Antibody Fv variants against the Rap1a immunity protein domain-containing protein of Methylophaga thiooxydans

Target (residues written without a prefix): MFKSSLVFIGVLYVSHSATLLAENKQCELIAGLTGDYYVQRLEGKTQQQLESETPSEFANLDFLRTIDLAINLAFSFSPDKTETEVEEMVFASCIKNQQ

Starting Fv (heavy chain H:, light chain L:, each numbered sequentially): VH: EVQLVQSGAEVKKPGASVKVSCKASGYTFTDSIMYWVRQAPGQGLEWIGEILPKSGETNFNEKFKSRATLTVDTSTSTAYLELSSLRSEDTAVYYCARYYFFNYWGQGTLVTVSS VL: DIQMTQSPSSLSASVGDRVTITCKASQNIFMTLAWFQQKPGKAPKGLIRSVRSLLSGVPSRFSGSGSGTDFTLTISSLQPEDFATYYCQQSNFNTTTFGQGTKVEIK

Predicted structure:
């Protein structure tokens, strides 16, 4: 299973003048990735398993930071949260940090 | 609850313009991208463009870039699509949406362009 | 520009059948793929985002798979309410592209 965020995140972090629109799309992407990893955590995957499933052809520093962030966030939530709750919390936090 | 409520159906002649509104409620309007999509009768979904209300920044499908204008009024939490130089091919249902992450769509606005 | 091609364009199936719809991207989109359902006269409804993540309220008979350029939506046991047109969609930082749709008709 491959992550859809790799090229997006790399593009955003390479651009020092990224627009607020592009940053908002980044927040949507990070929230979605965190939700997906969170569901996989609930299904029994470990953090190490999720990290090892990252395709090696995406050796981009910004990608690695984004994946690490999403996985770390997914393991920081109480497991009684729904995927939707996790995604909304991550999105809101990401948007708030842009200001 | 999140709601996107669009303006009513429009009938226009070729060469005219139309302005469709989309009033949002139940979320922080300025923080979320508003997407605009249309669907001609019997056809598939076609992306027109998107706008971030906080900044007014936009992206457009190149097909529409010369004729479409996206704006917002943050005081009323309302987004607007204006499409100019209308042709019969522009007859379609027009939707506003927050669909990728949040899955909310307006009810659609039928725009009919006929002579 | 990224083109999204769905197949088949339409299909007829019976209640209980396993239905598979494919979506092919003209270039690698990794996992930036969503699936939508649309019933006649209604706005589209999201089903799946990020290839396989079901949206809230979507029945578990829907599943998604794939990566890169080739993606699949599967309905494991077709129900009468699944009569609809299905669209795949990708979005990157600049553009959003829908597939042409797959109409599912119940026999």
């Amino acid at each position: 299973m491959f992550k859809s965020s790799l090229v997006f995140i790399g593009v955003l972090y390479v651009s020092h003048s990224a627009t607020l629109l592009a940053e908002n799309k980044q927040c949507e992407l990070i929230a979605g990735l965190t939700g997906d990893y969170y569901v996989q955590r609930l299904e029994g995957k470990t953090q190490q398993q999720l990290e090892s499933e990252t395709p090696s052809e995406f050796a981009n520093l910004d990608f690695l930071r984004t994946i690490d962030l999403a996985i770390n966030l997914a393991f920081s939530f109480s497991p009684d949260k729904t995927e939707t709750e996790v995604e909304e919390m991550v999105f809101a936090s990401c948007i708030k940090n842009q200001q | 609850e999140v709601q996107l409520v669009q303006s009513g159906a429009e009938v226009k002649k070729p060469g005219a313009s139309v302005k469709v509104s989309c009033k949002a409620s139940g979320y922080t309007f300025t923080d979320s991208i508003m997407y605009w999509v249309r669907q001609a009768p019997g056809q598939g979904l076609e992306w027109i463009g998107e706008i971030l209300p906080k900044s007014g920044e936009t992206n457009f499908n190149e097909k529409f870039k010369s004729r479409a204008t996206l704006t917002v009024d943050t005081s009323t939490s309302t987004a607007y699509l204006e499409l100019s130089s209308l042709r019969s091919e522009d007859t379609a249902v027009y939707y506003c949406a927050r669909y990728y992450f949040f899955n909310y769509w307006g009810q659609g606005t039928l725009v009919t362009v006929s002579s | 520009d990224i083109q999204m091609t769905q197949s088949p364009s339409s299909l007829s199936a019976s209640v209980g059948d396993r239905v598979t719809i494919t979506c092919k991207a003209s270039q690698n989109i990794f996992m930036t793929l969503a699936w939508f359902q649309q019933k006649p006269g209604k706005a589209p409804k999201g089903l799946i985002r990020s290839v396989r993540s079901l949206l809230s309220g979507v029945p578990s008979r829907f599943s998604g798979s794939g990566s890169g350029t080739d993606f699949t939506l599967t309905i494991s046991s077709l129900q009468p309410e699944d009569f609809a047109t299905y669209y795949c969609q990708q979005s990157n930082f600049n553009t959003t592209t829908f597939g042409q749709g797959t109409k599912v008709e119940i026999k």

All structures and binding outcomes here are computed predictions, not measurements.

Variant 1. What is the verdict on H:Glu50 to Phe with L:Phe30 to Ile? Result: Predicted to be detrimental. In the reference, initially the starting Fv, H:Glu50 forms a salt bridge with target Lys25, and L:Phe30 rests against Phe58. The variant cannot be placed reliably, but losing either the charge pair or the aromatic contact could be costly.

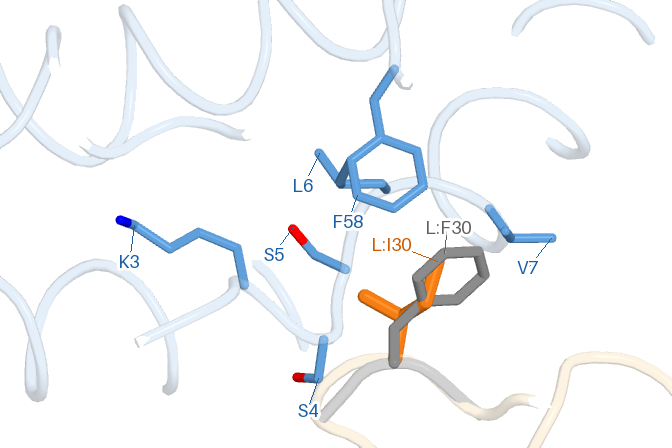
L:Phe30 to Ile near target Phe58, overlaid on the reference pose, with the old side chain gray, the new one orange and target residues blue. In every panel, a dashed line is a polar contact in that particular model; some don't hold up in repeat predictions, and the text doesn't count them.

Variant 2. Does L:Arg52 to Asn leave affinity intact? Result: Yes, predicted affinity is about the same. Neutral Asn cannot keep the arginine's salt bridge to target Asp36, so that pairing may be dispensable, although the new pose is uncertain. The reference stays.

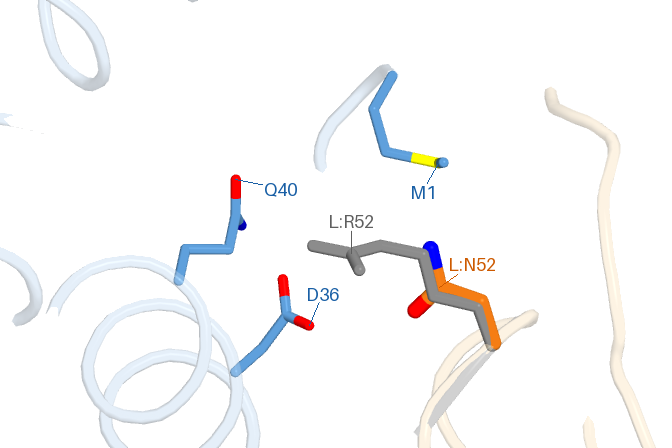
L:Arg52 to Asn near target Asp36 and Gln40, overlaid on the reference pose.

Variant 3. Should I prioritize H:Leu52 to Ser with L:Phe93 to Ile? Result: No, predicted binding falls. H:Leu52 covers target Leu20, Leu21 and Asn24, while L:Phe93 lies along Lys25. No dependable pose emerges, but both replacements are smaller and may leave this helix less well covered.

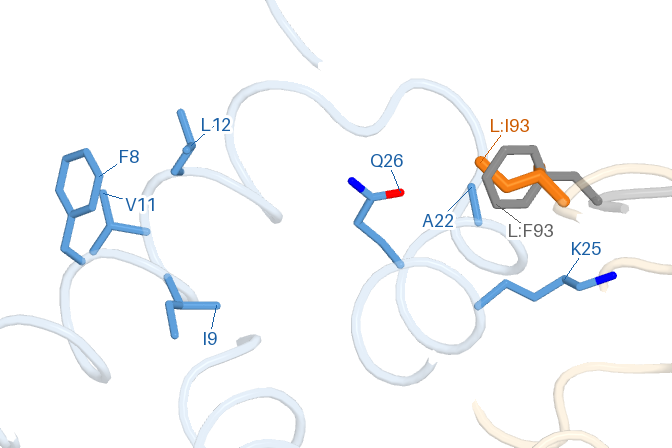
L:Phe93 to Ile near target Ala22, Lys25 and Gln26.

Variant 4. Is combining H:Asp31 to Ser, H:Asn59 to His and H:Phe101 to Tyr an upgrade? Result: No, it is a predicted downgrade. In the reference, H:Asp31 has a backbone hydrogen bond with target Asn24, H:Asn59 meets Leu21, and H:Phe101 grazes Glu87 and Glu88. With the new pose unresolved, no single cause stands out.

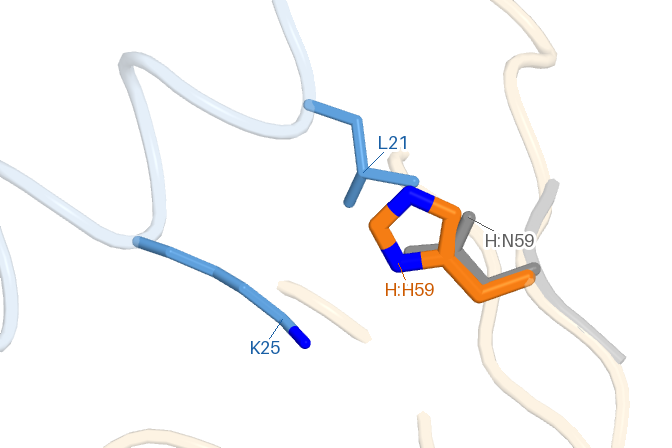
H:Asn59 to His near target Leu21 and Lys25, overlaid on the reference pose.

Variant 5. What is the verdict on H:Asp31 to Thr, H:Leu52 to Pro and L:Asn92 to Asp? Result: Detrimental, as modelled. H:Asp31 and L:Asn92 make backbone hydrogen bonds with target Asn24 and Lys25, respectively. The variant's placement is uncertain, but proline could distort CDR-H2 and give up leucine's contacts with Leu20 and Leu21.

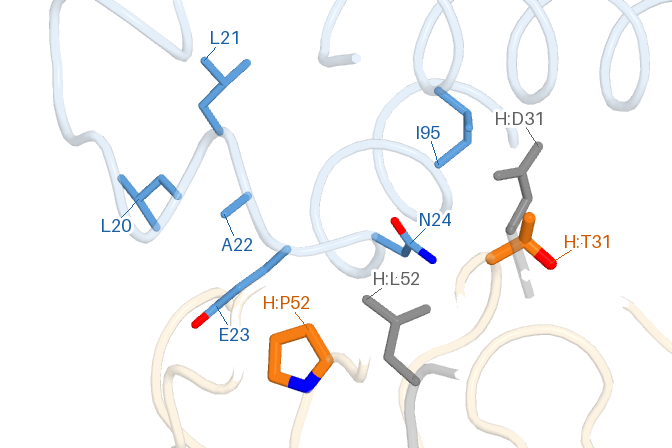
H:Leu52 to Pro and H:Asp31 to Thr near target Leu20, Leu21 and Asn24.

Variant 6. Do H:Glu50 to Tyr, H:Thr58 to Tyr and L:Arg49 to His leave affinity intact? Result: No, predicted affinity drops. H:Thr58 only brushes target Leu21, but H:Glu50 pairs with Lys25, and framework residue L:Arg49 with Glu83 and Glu87. Removing these charges is a plausible cause, though there is no trustworthy pose to confirm it.

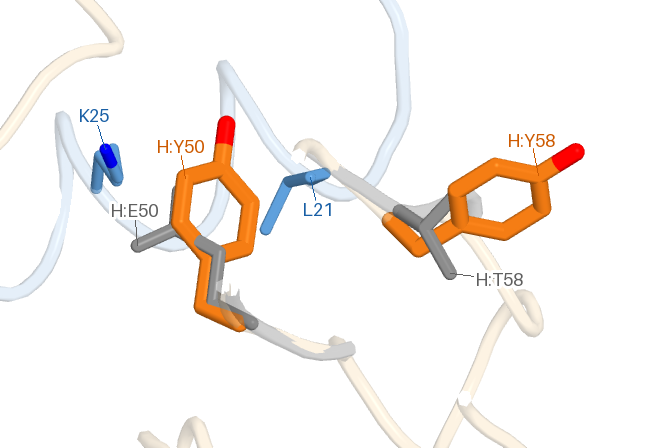
H:Glu50 to Tyr and H:Thr58 to Tyr near target Leu21 and Lys25, overlaid on the reference pose.

Variant 7. Should I prioritize H:Asp31 to Tyr? Result: There is no particular reason to, as predicted binding is essentially unchanged. This CDR-H1 position makes a backbone hydrogen bond with target Asn24, which may explain why it tolerates a very different side chain. The tyrosine's contacts are uncertain, and the reference stays.

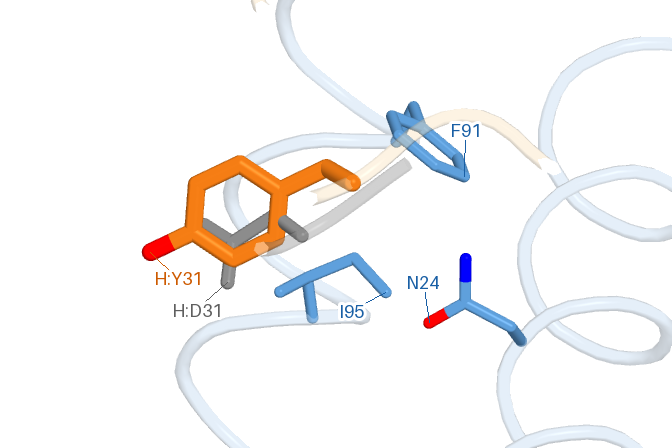
H:Asp31 to Tyr near target Asn24, Phe91 and Ile95.

Variant 8. Is H:Tyr35 to Ser with H:Glu57 to Arg an upgrade? Result: No, it is modelled as a downgrade. H:Tyr35 lightly touches target Lys25 and Glu28, while H:Glu57 lies against Leu20 and Leu21 and hydrogen-bonds to their backbone. Arginine could not accept such bonds as a carboxylate does, but the pose is too uncertain to assign blame.

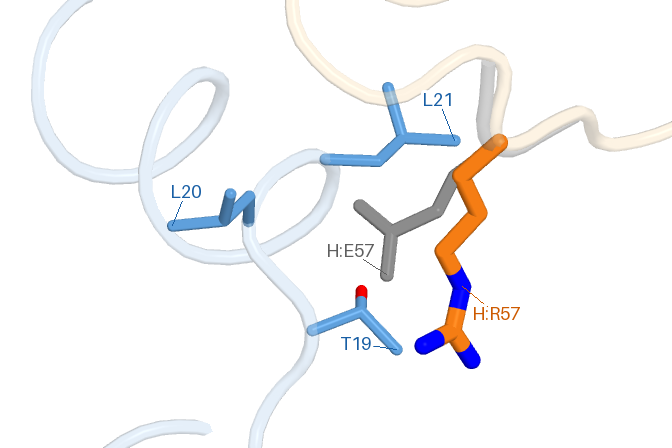
H:Glu57 to Arg near target Thr19, Leu20 and Leu21, overlaid on the reference pose.

Variant 9. What is the verdict on H:Ser32 to Phe? Result: Predicted to be highly beneficial. Serine scarcely reaches target Asn24 and Phe91, whereas the new CDR-H1 ring settles against Phe91, probably burying hydrophobic surface. The light chain also gains contacts with Ala22, Asp36 and Phe58. This variant becomes the reference.

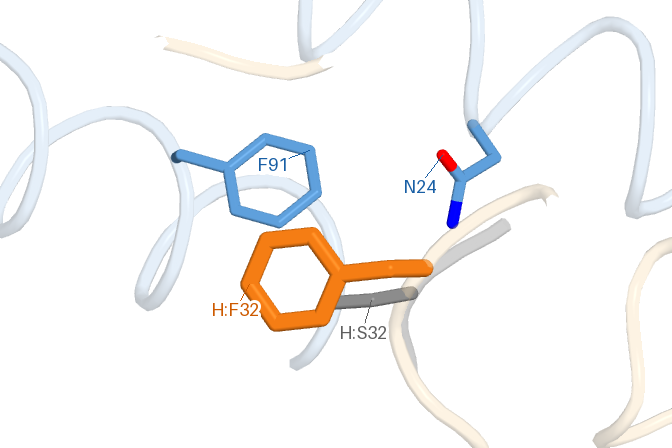
H:Ser32 to Phe near target Asn24 and Phe91.

Variant 10. Does H:Tyr100 to Gln leave affinity intact? Result: No, computed affinity drops. The CDR-H3 tyrosine contacts target Glu28, Ala31 and Phe91 and hydrogen-bonds to the backbone of Glu87. Glutamine only skims Glu28, so in this setting it appears to offer little in return.

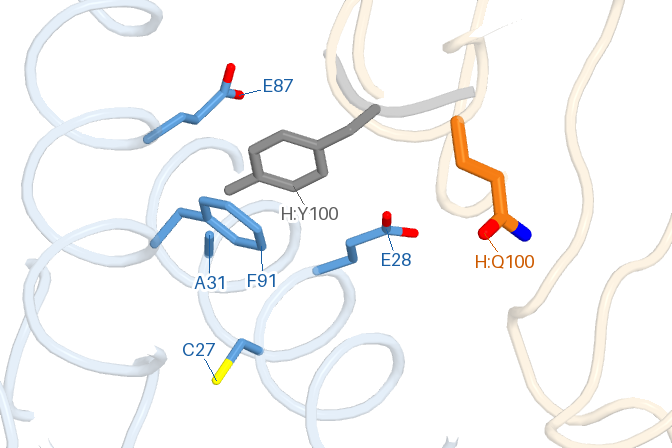
H:Tyr100 to Gln near target Glu28, Ala31, Glu87 and Phe91.

Variant 11. Should I prioritize H:Ser55 to Asn, H:Phe101 to Leu and L:Thr32 to Phe together? Result: Yes, predicted binding rises. H:Asn55 keeps serine's contact with target Leu20, and H:Leu101 adds Glu28 to the existing Ala31, Glu87 and Phe91 contacts. L:Phe32 meets Tyr13 and Leu29, where threonine only grazed Leu29. Better hydrophobic coverage may explain the shared gain, and all three enter the reference.

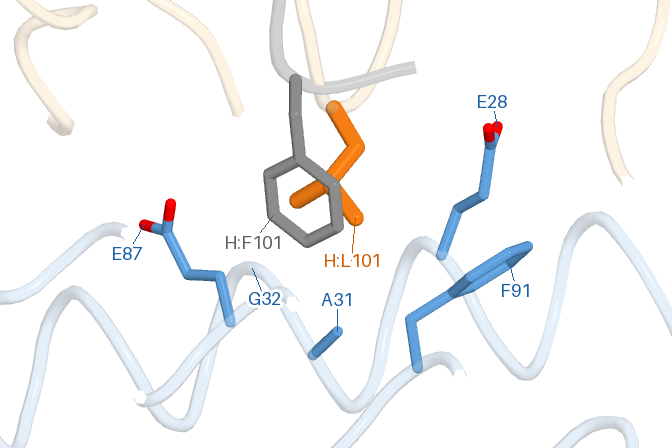
H:Phe101 to Leu near target Glu28, Ala31, Glu87 and Phe91.

Variant 12. Is combining H:Ile33 to Thr, H:Leu101 to Phe and L:Asn92 to Tyr an upgrade? Result: No, a downgrade is predicted. H:Thr33 trades isoleucine's contacts with target Leu21, Asn24 and Lys25 for hydrogen bonds to Glu28. H:Phe101 retains only Glu87, and L:Tyr92 loses the backbone bond with Lys25. The new polar contacts apparently fail to offset these losses.

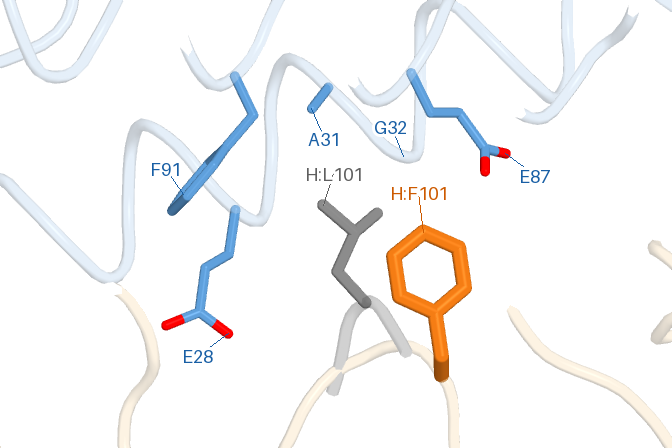
H:Leu101 to Phe near target Glu28, Ala31, Glu87 and Phe91.

Variant 13. What is the verdict on H:Tyr35 to Gly, H:Glu50 to Leu and H:Leu52 to Phe? Result: Predicted to be severely detrimental. The substitutions remove a ring near target Lys25 and Glu28, eliminate the Lys25 salt bridge, and add bulk beside Leu20 and Leu21. Any of these could contribute, and no reliable pose is found.

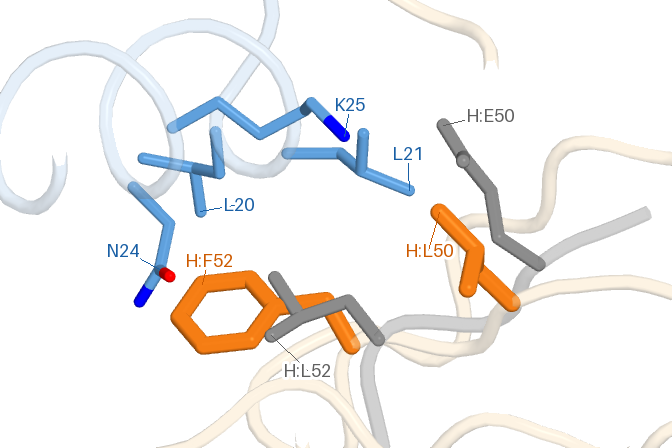
H:Leu52 to Phe and H:Glu50 to Leu near target Leu20, Leu21, Asn24 and Lys25.

Variant 14. Do H:Tyr99 to Glu and H:Tyr100 to Gln leave affinity intact? Result: Predicted affinity actually increases. H:Tyr99 has no stable contact, and its replacement just reaches target Glu28. H:Tyr100 here lies against Glu28 and Leu29, while glutamine hydrogen-bonds to Asn24 and Glu28. These bonds, absent in variant 10, suggest that glutamine's value depends on its surroundings. Both substitutions join the reference.

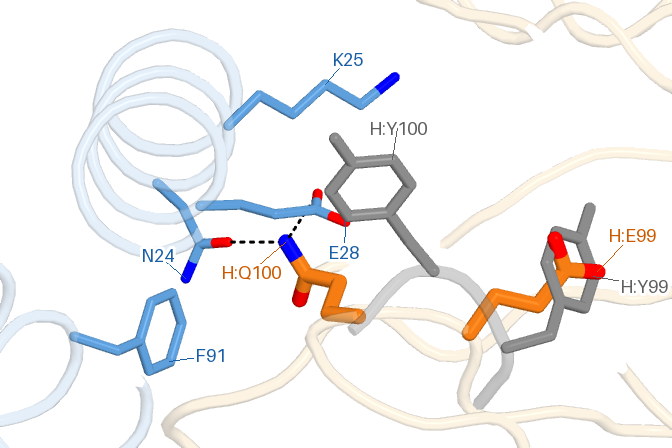
H:Tyr100 to Gln and H:Tyr99 to Glu near target Asn24, Lys25 and Glu28, with the previous binder overlaid on the new pose.

Variant 15. Should I prioritize L:Arg52 to Leu? Result: No, predicted binding falls sharply. Neither side chain holds a persistent target contact in this setting. The pose shifts, and H:Leu101 exchanges target Glu88 for Ala31. The contacts do not explain so large a loss, and removing the charge was tolerated in variant 2.

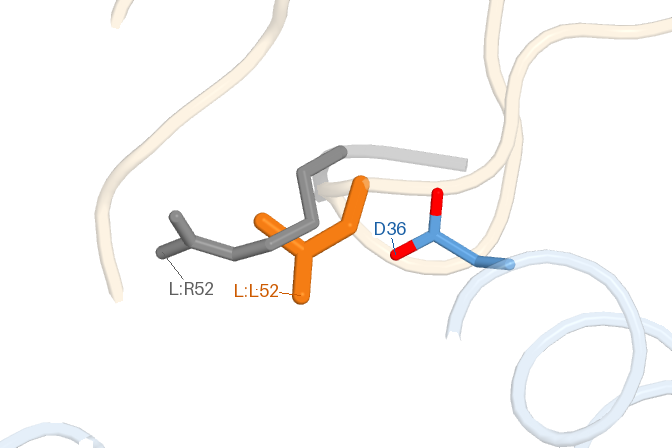
L:Arg52 to Leu near target Asp36, with the previous binder overlaid on the new pose.

Variant 16. Is H:Ile33 to Phe with H:Phe102 to Trp an upgrade? Result: No, it is a large predicted downgrade. H:Ile33 fits against target Leu21, Asn24 and Lys25, and H:Phe102 against Thr84 and Glu88. Larger side chains may crowd either site, though the variant cannot be positioned with confidence.

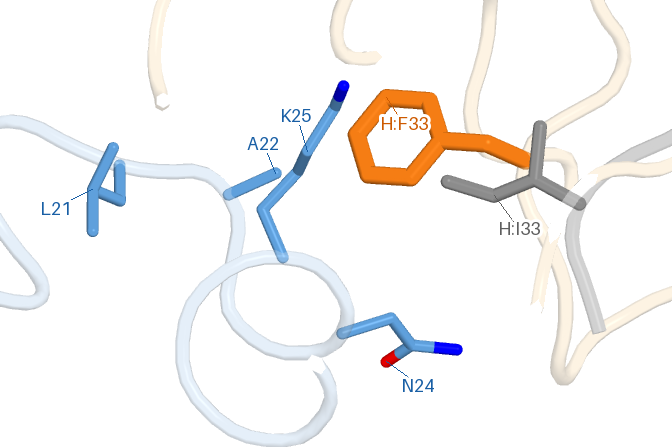
H:Ile33 to Phe near target Leu21, Asn24 and Lys25.

Variant 17. What is the verdict on H:Gln100 to Tyr? Result: Predicted to be detrimental. Tyrosine contacts target Glu28, Ala31, Phe91 and the Glu87 backbone, but the hydrogen bonds to Asn24 and Glu28 disappear, as does H:Leu101's contact with Glu88. In this remodelled loop, glutamine's polar fit seems to outweigh the ring's wider reach.

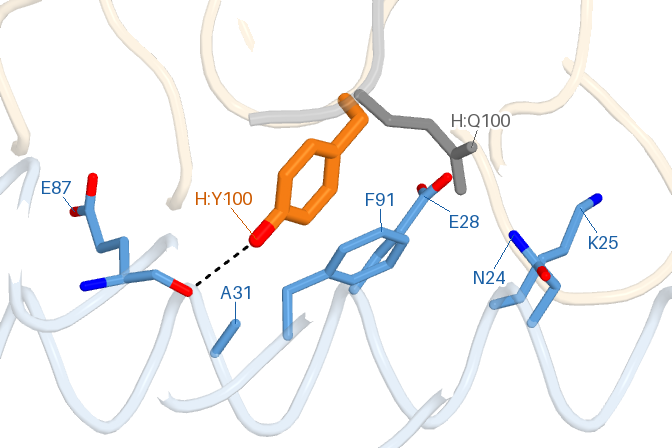
H:Gln100 to Tyr near target Asn24, Glu28, Ala31, Glu87 and Phe91.

The best design overall is variant 14, with a confidently modelled interface and far better predicted binding than the start. It carries H:Phe32, H:Asn55, H:Glu99, H:Gln100, H:Leu101 and L:Phe32.

Final Fv: VH: EVQLVQSGAEVKKPGASVKVSCKASGYTFTDFIMYWVRQAPGQGLEWIGEILPKNGETNFNEKFKSRATLTVDTSTSTAYLELSSLRSEDTAVYYCAREQLFNYWGQGTLVTVSS VL: DIQMTQSPSSLSASVGDRVTITCKASQNIFMFLAWFQQKPGKAPKGLIRSVRSLLSGVPSRFSGSGSGTDFTLTISSLQPEDFATYYCQQSNFNTTTFGQGTKVEIK

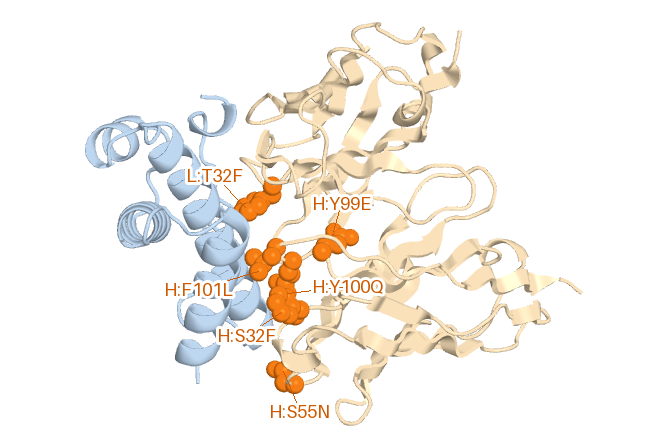
The final complex, with the target pale blue, the binder pale orange and side chains that differ from the start as orange spheres.

What does this target want from a binder? The predictions favor hydrophobic cover for target Phe91, most clearly from an aromatic ring at H:32, accompanied by H:Leu101. Medium-sized aliphatic side chains, H:Ile33 and H:Leu52, suit the patch around Leu21 and Asn24. Phenylalanines at H:102, L:30, L:32 and L:93 cover Glu88, Phe58, Leu29 and Lys25, respectively.

The favored polar partners are H:Glu50 for Lys25, H:Glu57 for the backbone of Leu20 and Leu21, and L:Arg49, which finally pairs with Glu28. H:Gln100 suits Asn24 and Glu28, but is preferred to tyrosine only in the later setting that includes H:Glu99. H:31 appears more permissive.

The predictions argue against leucine at L:52, removing the charge at H:50, and resizing H:33 or H:52. Apart from L:52, these cautions come from combined substitutions, so each position's share remains uncertain.